The starting design was a 123-residue nanobody that sat with its CDR2 against a helix of the target, a bacterial DUF7661 domain-containing protein, and its CDR3 spread between the end of that helix and a neighbouring loop.

Target sequence: MKLDVFGTRVEVTNRNGEWLVFYSGPDGKKRKAEDILIPNHILQNEVISYVGDLCHEWATPEKSEVKVVE

Starting design: DVQLVESGGGLVQPGGSLRLSCAASGFTFSDYVMSWFRQAPGKEREFIGAIFSGTGRAYYADSEKGRFTISRDNSKNTLYLQMNSLRPEDTAVYYCAAQPVRRPPGSVLEYYWGQGTLVTVSS

This is the structural model for those sequences.
Amino acid sequence: MKLDVFGTRVEVTNRNGEWLVFYSGPDGKKRKAEDILIPNHILQNEVISYVGDLCHEWATPEKSEVKVVE
Amino acid sequence: DVQLVESGGGLVQPGGSLRLSCAASGFTFSDYVMSWFRQAPGKEREFIGAIFSGTGRAYYADSEKGRFTISRDNSKNTLYLQMNSLRPEDTAVYYCAAQPVRRPPGSVLEYYWGQGTLVTVSS
Repeated sequence: MKLDVFGTRVEVTNRNGEWLVFYSGPDGKKRKAEDILIPNHILQNEVISYVGDLCHEWATPEKSEVKVVE
Repeated sequence: DVQLVESGGGLVQPGGSLRLSCAASGFTFSDYVMSWFRQAPGKEREFIGAIFSGTGRAYYADSEKGRFTISRDNSKNTLYLQMNSLRPEDTAVYYCAAQPVRRPPGSVLEYYWGQGTLVTVSS
């Protein structure tokens, strides 16, 4: 699942029951997001809301939402 | 120094209730998402739920819906877990955990953990 988190691109995947988060850089390289820890039992349909709550300080008037991206 | 101290554990009969507390110090409590986890002997640490300060939103593990309630009192720097309808399978060490919400992207952050409080549900 690829997200635009208040203007920052991240990818969220589940591997072996573990939520993994990566930043997508402008160079196309992914870096593990060590500052975004999603508990394993968070429901998949709540992941976007959880990430938004974790990162709510990133919001600006111009970039005020978390969006699913392709 | 971040410190998290759990309390309120003990022996309780099946069907009973128990309220756990986690006293926090060494950080700005409202800047942290606060969580409860538990670990039964021989099992992995299991997420129970989390509560955010800014949005006030609480998230629960699917298996715990309806029996446990997480709350926080930012004026007392304290996290709570109200546990109802307790069962023997709820026997575990219960941990509170903290993770900062306010941070730059790409920071390296991990949970801060308390020492745990033992809850035993048995007749």

All structures, and every gain or loss of binding, were computed rather than measured. Numbering runs sequentially along each chain, not by an antibody scheme.

In CDR2, Phe52 and Tyr59 lay along the helix around target Tyr50, while the binder's Thr55, Arg57 and Tyr59 converged on target Asp53. CDR3 reached from target Glu34, Asp35 and Leu37 across to Glu57 and Trp58, and framework Phe47 rested on target Pro39 and Ile42. Each step was made on the parent sequence, meaning the best design up to then, and compared with it.

The first substitution, R102P in CDR3, left predicted affinity about as it was and was not kept. Proline settled against target Asp35, Leu54 and Trp58, but the arginine's salt bridge to target Glu57 went, as did hydrogen bonds from binder Arg103 to the target backbone. Gains and losses seem to have cancelled.

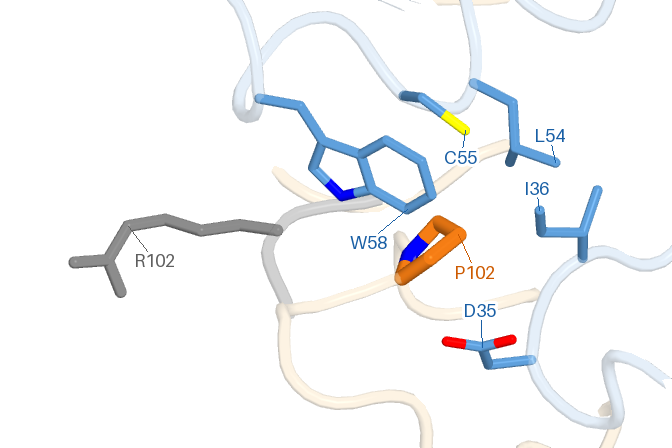
R102P near target Asp35, Leu54 and Trp58, with the old binder laid onto the new pose, the old side chain gray, the new one orange and target residues blue. Dashes in these pictures mark polar contacts in a single prediction; the text follows the consensus of the predictions, so the two can differ.

When it came to R103H, modelled binding stayed roughly where it was, and so did the parent sequence. Histidine exchanged the arginine's hydrogen bonds to the backbone of target Asp35 and Leu54 for one to Glu57, which lost its salt bridge with binder Arg102.

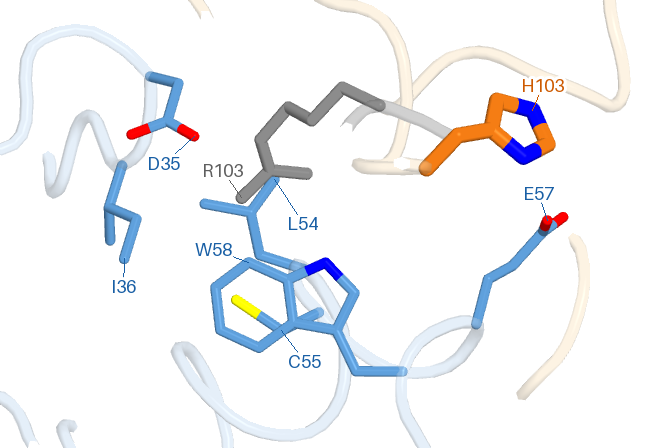
R103H among target Asp35, Leu54, Glu57 and Trp58.

The model reported impaired binding for F52I+R57S+Q99L. Binder Phe52 had covered target Tyr50, Asp53 and Leu54, binder Arg57 had paired with target Asp53, and CDR3 Gln99 had touched target Leu37. The variant could not be placed reliably, and the blame cannot be divided.

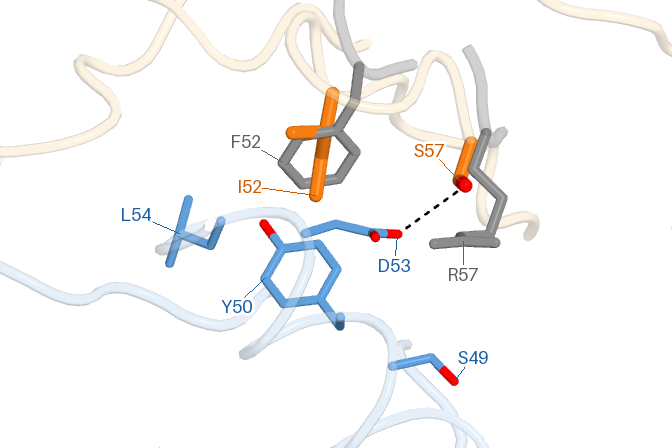
F52I+R57S with target Ser49, Tyr50, Asp53 and Leu54.

Per the model, P104A+L109M probably enhanced recognition, and it became the parent sequence. Binder position 104 only grazed the target either way, while Met109 added packing against target Leu37 and lost the leucine's backbone bond to Glu34. Within CDR3, Arg102 shifted onto the backbone of target Asp35 and Leu54, leaving binder Arg103 to pair with target Glu57. Neither substitution can be credited alone.

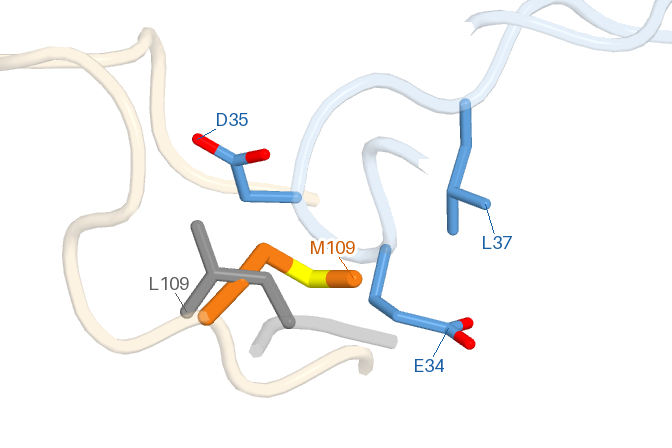
L109M beside target Glu34, Asp35 and Leu37.

V33W+R102K+R103N greatly weakened predicted affinity, leaving no dependable pose. It replaced both CDR3 arginines, which had engaged target Asp35, Leu54, Glu57 and Trp58, and put a bulky ring in CDR1 where valine had just brushed target Tyr50 and Leu54. Crowding or lost contacts could have been responsible.

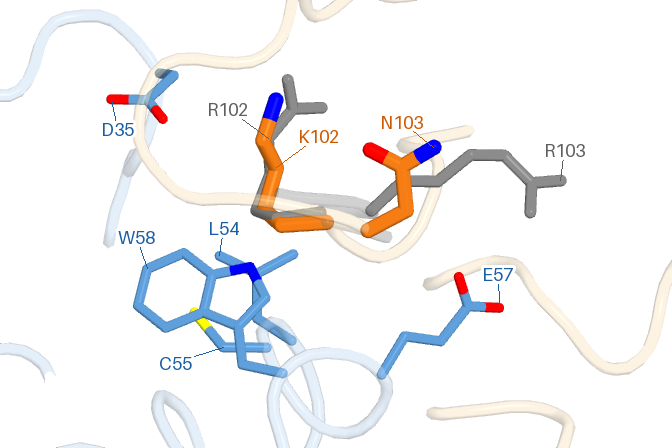
R102K+R103N with target Asp35, Leu54, Glu57 and Trp58.

As for F52Y, computed binding got worse. Tyrosine hydrogen-bonded to target His56 but gave up the phenylalanine's packing on Tyr50 and Leu54, and binder Tyr59 lost a bond to target Ser49. The hydroxyl may have drawn the ring off its hydrophobic seat.

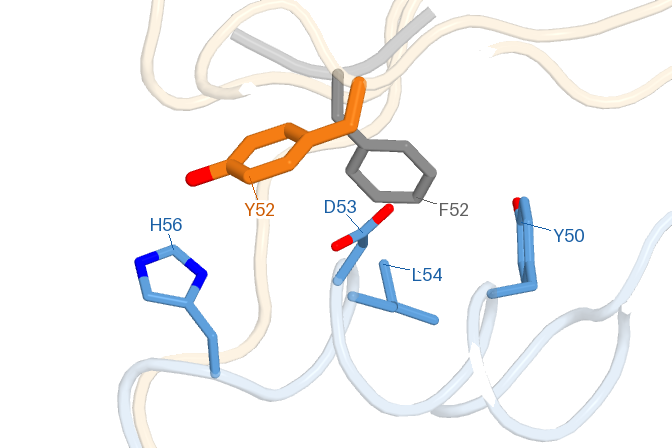
F52Y near target Tyr50, Asp53, Leu54 and His56.

For Y59S, the model returned severely impaired binding and no trustworthy complex. This CDR2 tyrosine had lain across target Ile42, Glu46, Ser49 and Tyr50 while hydrogen-bonding to Ser49 and Asp53. Serine kept a hydroxyl but presumably had neither the reach nor the surface to stand in.

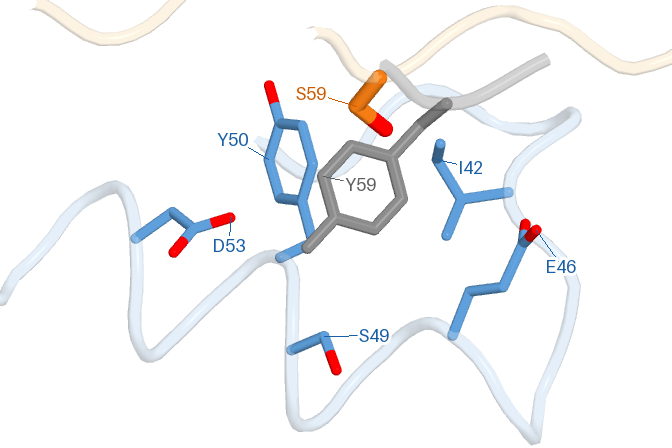
Y59S with target Ile42, Glu46, Ser49, Tyr50 and Asp53.

By the model's account, P100R probably improved recognition, and it was carried forward. The CDR3 proline had hardly reached target Leu54, whereas arginine formed a salt bridge with target Glu57, taking over from binder Arg103. Position 100 may be the better place from which to meet that charge.

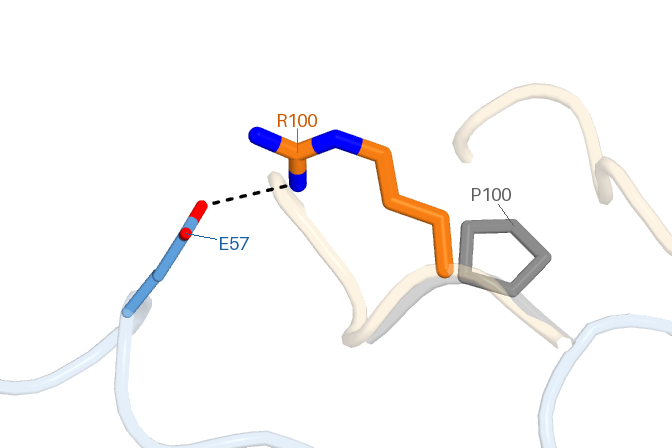
P100R beside target Glu57.

Y59L+R100N sharply lowered predicted affinity, and its placement was uncertain. Leucine could not make the tyrosine's hydrogen bonds to the target helix, and neutral asparagine could not keep the salt bridge to target Glu57, so both loops probably suffered.

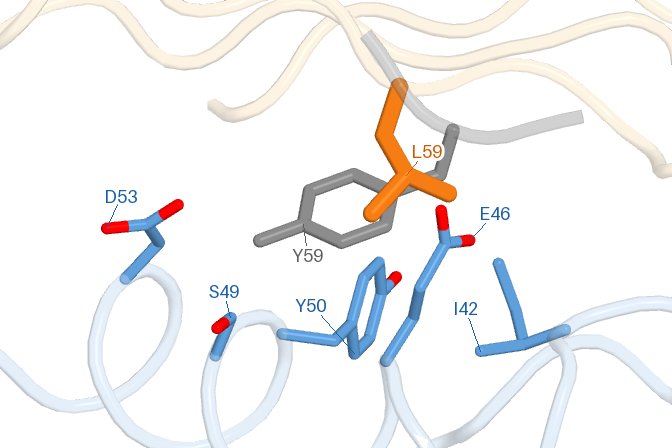
Y59L with target Ile42, Glu46, Ser49, Tyr50 and Asp53.

With Y59V+R103W, modelled binding got far worse. Of the tyrosine's contacts, valine retained only target Glu46, and the salt bridges from binder Arg57 and Arg100 both disappeared. Binder residue 103 stayed peripheral, which makes Y59V the likelier cause.

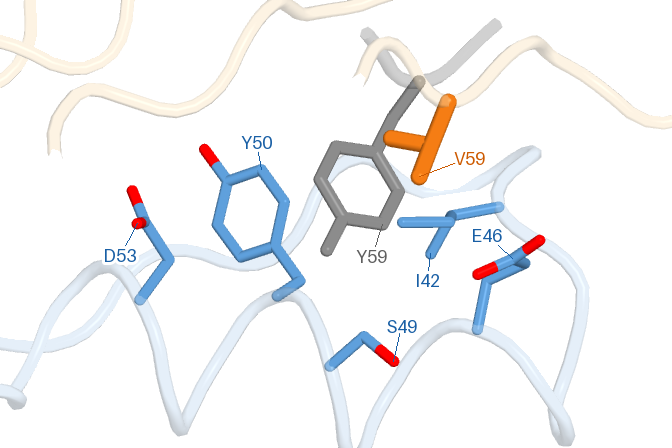
Y59V near target Ile42, Glu46, Ser49, Tyr50 and Asp53.

The model's verdict on V101W was impaired binding. The CDR3 valine had rested on target His56 and Glu57; tryptophan kept both, reached Leu54 and hydrogen-bonded to Glu57. Binder Met109 came off target Asp35, but the contacts do not really explain the decline.

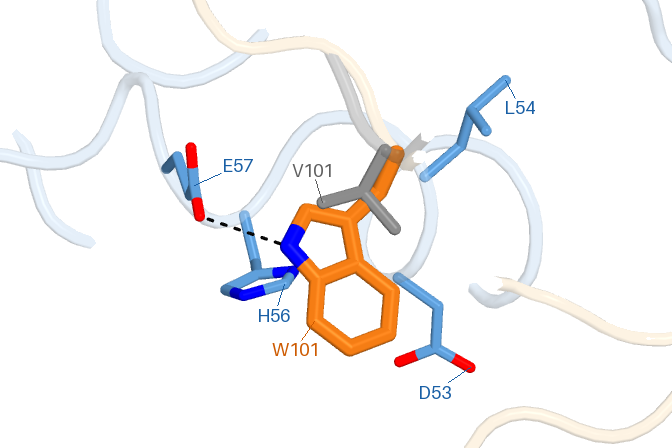
V101W among target Asp53, Leu54, His56 and Glu57.

According to the model, V101H probably impaired recognition too. Histidine stayed against target His56 but no longer lay on Glu57. Taken with the tryptophan, this suggests that a compact aliphatic side chain suited the spot better than a ring.

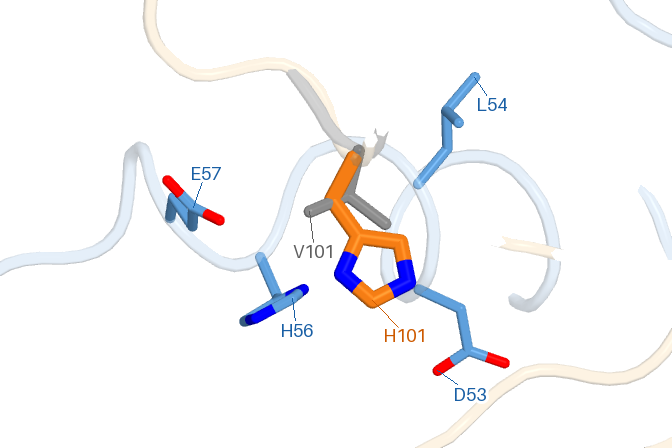
V101H among target Asp53, Leu54, His56 and Glu57.

F52L+Y59F+R103Q cut predicted affinity steeply and gave no convincing pose. It removed the ring that had covered target Tyr50 and Leu54, along with the hydroxyl that had bonded to target Ser49 and Asp53. Those CDR2 losses plausibly outweighed that of the marginal binder Arg103, though none was isolated.

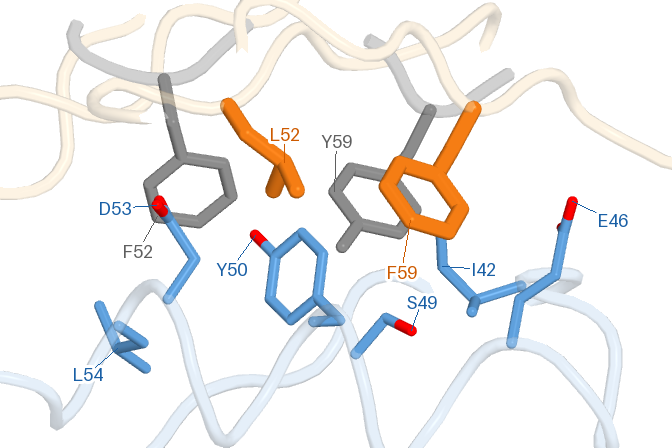
F52L+Y59F with target Ser49, Tyr50, Asp53 and Leu54.

When it came to R102P on this parent sequence, computed binding got better, and the substitution was kept. Proline gave up the arginine's contacts with target Asp35 but held Leu54 and Trp58, while binder Gln99 picked up the backbone of target Asp35. Unlike in the first step, it cost no salt bridge, since binder Arg100 now paired with target Glu57, which may explain the difference.

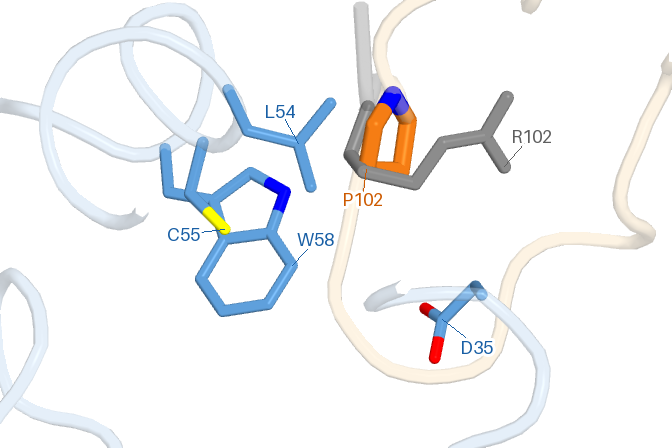
R102P near target Asp35, Leu54, Cys55 and Trp58.

The model reported improved binding for G54E+T55S+P102V, which became the parent sequence. In CDR2, Glu54 leaned on target His56 where glycine had made no lasting contact, and Ser55 replaced packing on target Asp53 with a hydrogen bond. Binder Val102, having the amide hydrogen that proline lacks, restored a backbone bond to target Leu54 and also touched Asp35. Any of the three may have contributed.

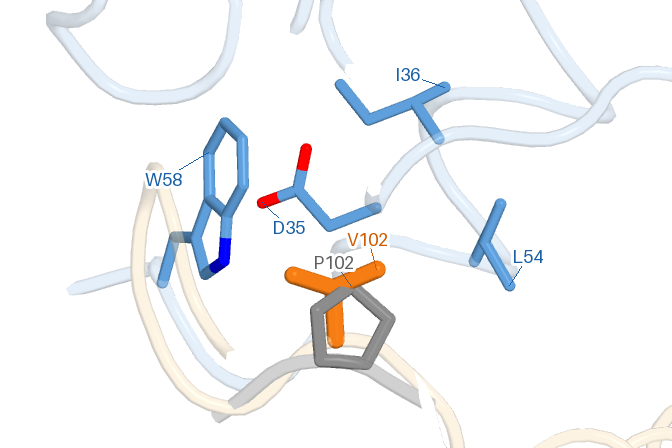
P102V among target Asp35, Ile36, Leu54 and Trp58.

S55Q+R103N+G106D greatly reduced expected affinity. Binder Gln55 lost the serine's bond to target Asp53, while Asn103 moved against target Glu57. In CDR3, Asp106 kept the glycine's backbone bonds and gained a salt bridge to target Arg31, but sat close to target Asp35. Repulsion there and the lost CDR2 bond are both plausible causes.

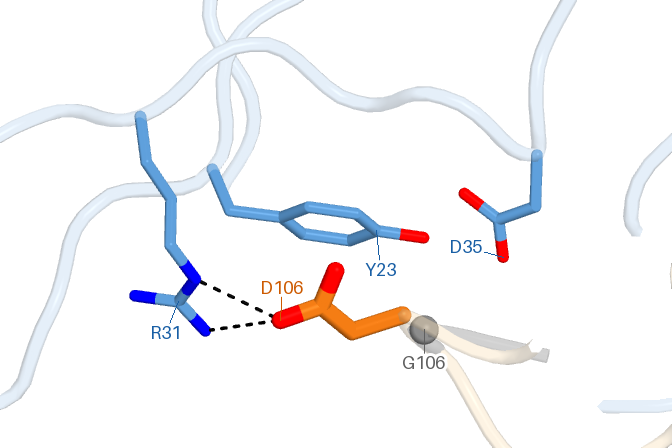
G106D beside target Tyr23, Arg31 and Asp35.

As for F52G+R57S+R100L, modelled binding got much worse, with no reliable arrangement of the two chains. The substitutions stripped away the ring on the target helix and both arginines that had paired with target Asp53 and Glu57, probably too much to lose together.

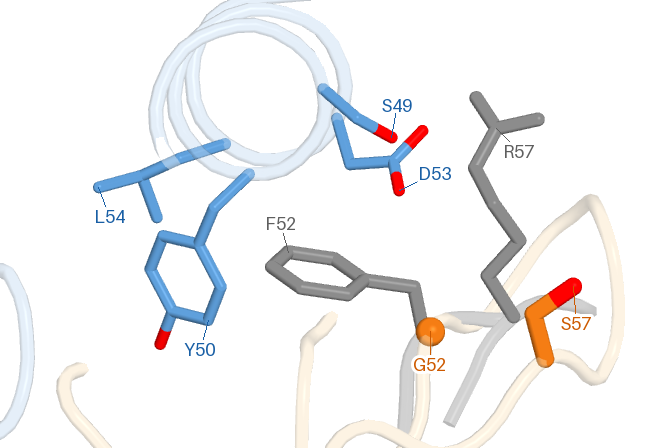
F52G+R57S, laid onto the earlier design's pose, with target Ser49, Tyr50, Asp53 and Leu54.

For V102A+A104G+Y111E, the model returned impaired binding. Binder Ala102 kept the backbone bonds but lost the valine's packing on target Asp35 and Leu54, and binder Glu111 abandoned the tyrosine's contact with target Leu37. Binder position 104 remained at the fringe. Thinner hydrophobic packing is a reasonable explanation, although glycine may also have loosened CDR3.

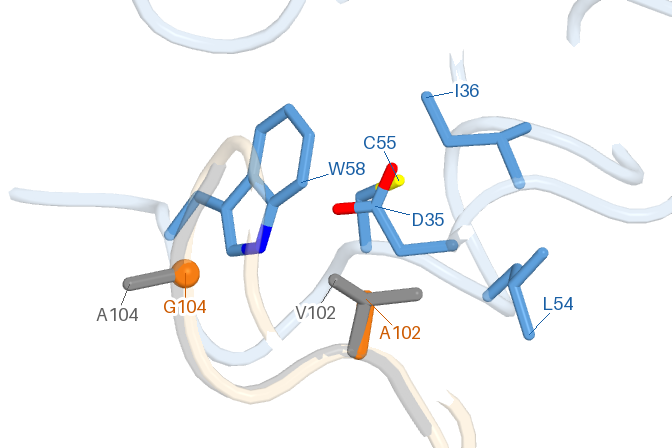
V102A+A104G near target Asp35, Leu54 and Trp58.

Per the model, F52N+S55K+P105M probably impaired recognition severely. Binder Asn52 lost the ring's hold on target Tyr50 and Leu54, and binder Lys55, despite its charge, did not engage target Asp53 as serine had. In CDR3, Met105 kept target Tyr23 but lost the proline's contacts with Thr8 and Trp58. The salt bridge from binder Arg57 also broke, so the damage seems to have been widespread.

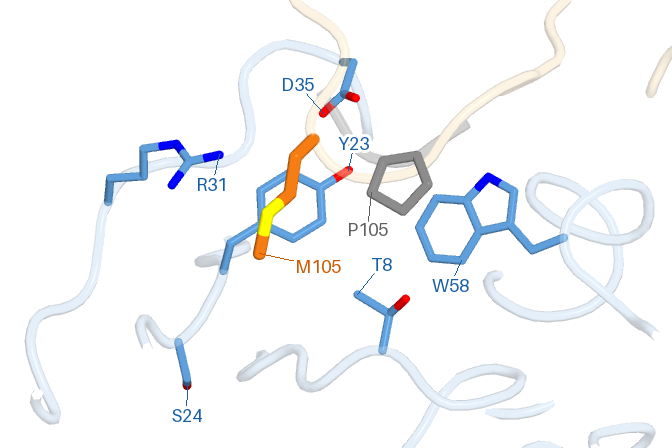
P105M among target Thr8, Tyr23, Asp35 and Trp58.

The best design overall carried G54E+T55S+P100R+R102V+P104A+L109M relative to the start. It ranked far above the start in predicted binding, and its interface was modelled with confidence.

Final design: DVQLVESGGGLVQPGGSLRLSCAASGFTFSDYVMSWFRQAPGKEREFIGAIFSESGRAYYADSEKGRFTISRDNSKNTLYLQMNSLRPEDTAVYYCAAQRVVRAPGSVMEYYWGQGTLVTVSS

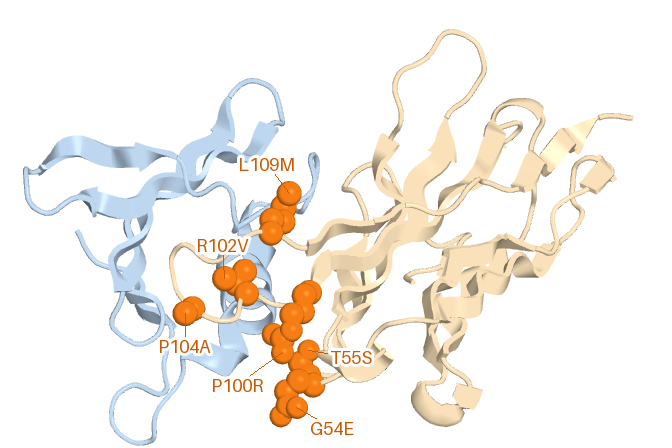
The final complex, with the target pale blue, the binder pale orange and the side chains that differ from the start as orange spheres.

The predictions favor a binder that meets the target helix with two aromatic rings: Phe52 over target Tyr50 and Leu54, and Tyr59 bonded to target Ser49 and Asp53. Every variant that replaced either ranked lower. They also favor partners for the target's acids, with binder Ser55 and Arg57 at target Asp53 and binder Arg100 at target Glu57, though only Arg100 was tested alone.

In CDR3, the preference is for compact nonpolar side chains at 101 and 102, the latter against target Leu54 and Trp58. Combined substitutions suggest, less firmly, keeping binder Pro105 against target Tyr23 and Trp58, and binder Met109 and Tyr111 over target Leu37. The things to avoid are rings at 101, an added hydroxyl at 52, nonaromatic residues at 52 or 59, and possibly an acid at 106, next to target Asp35.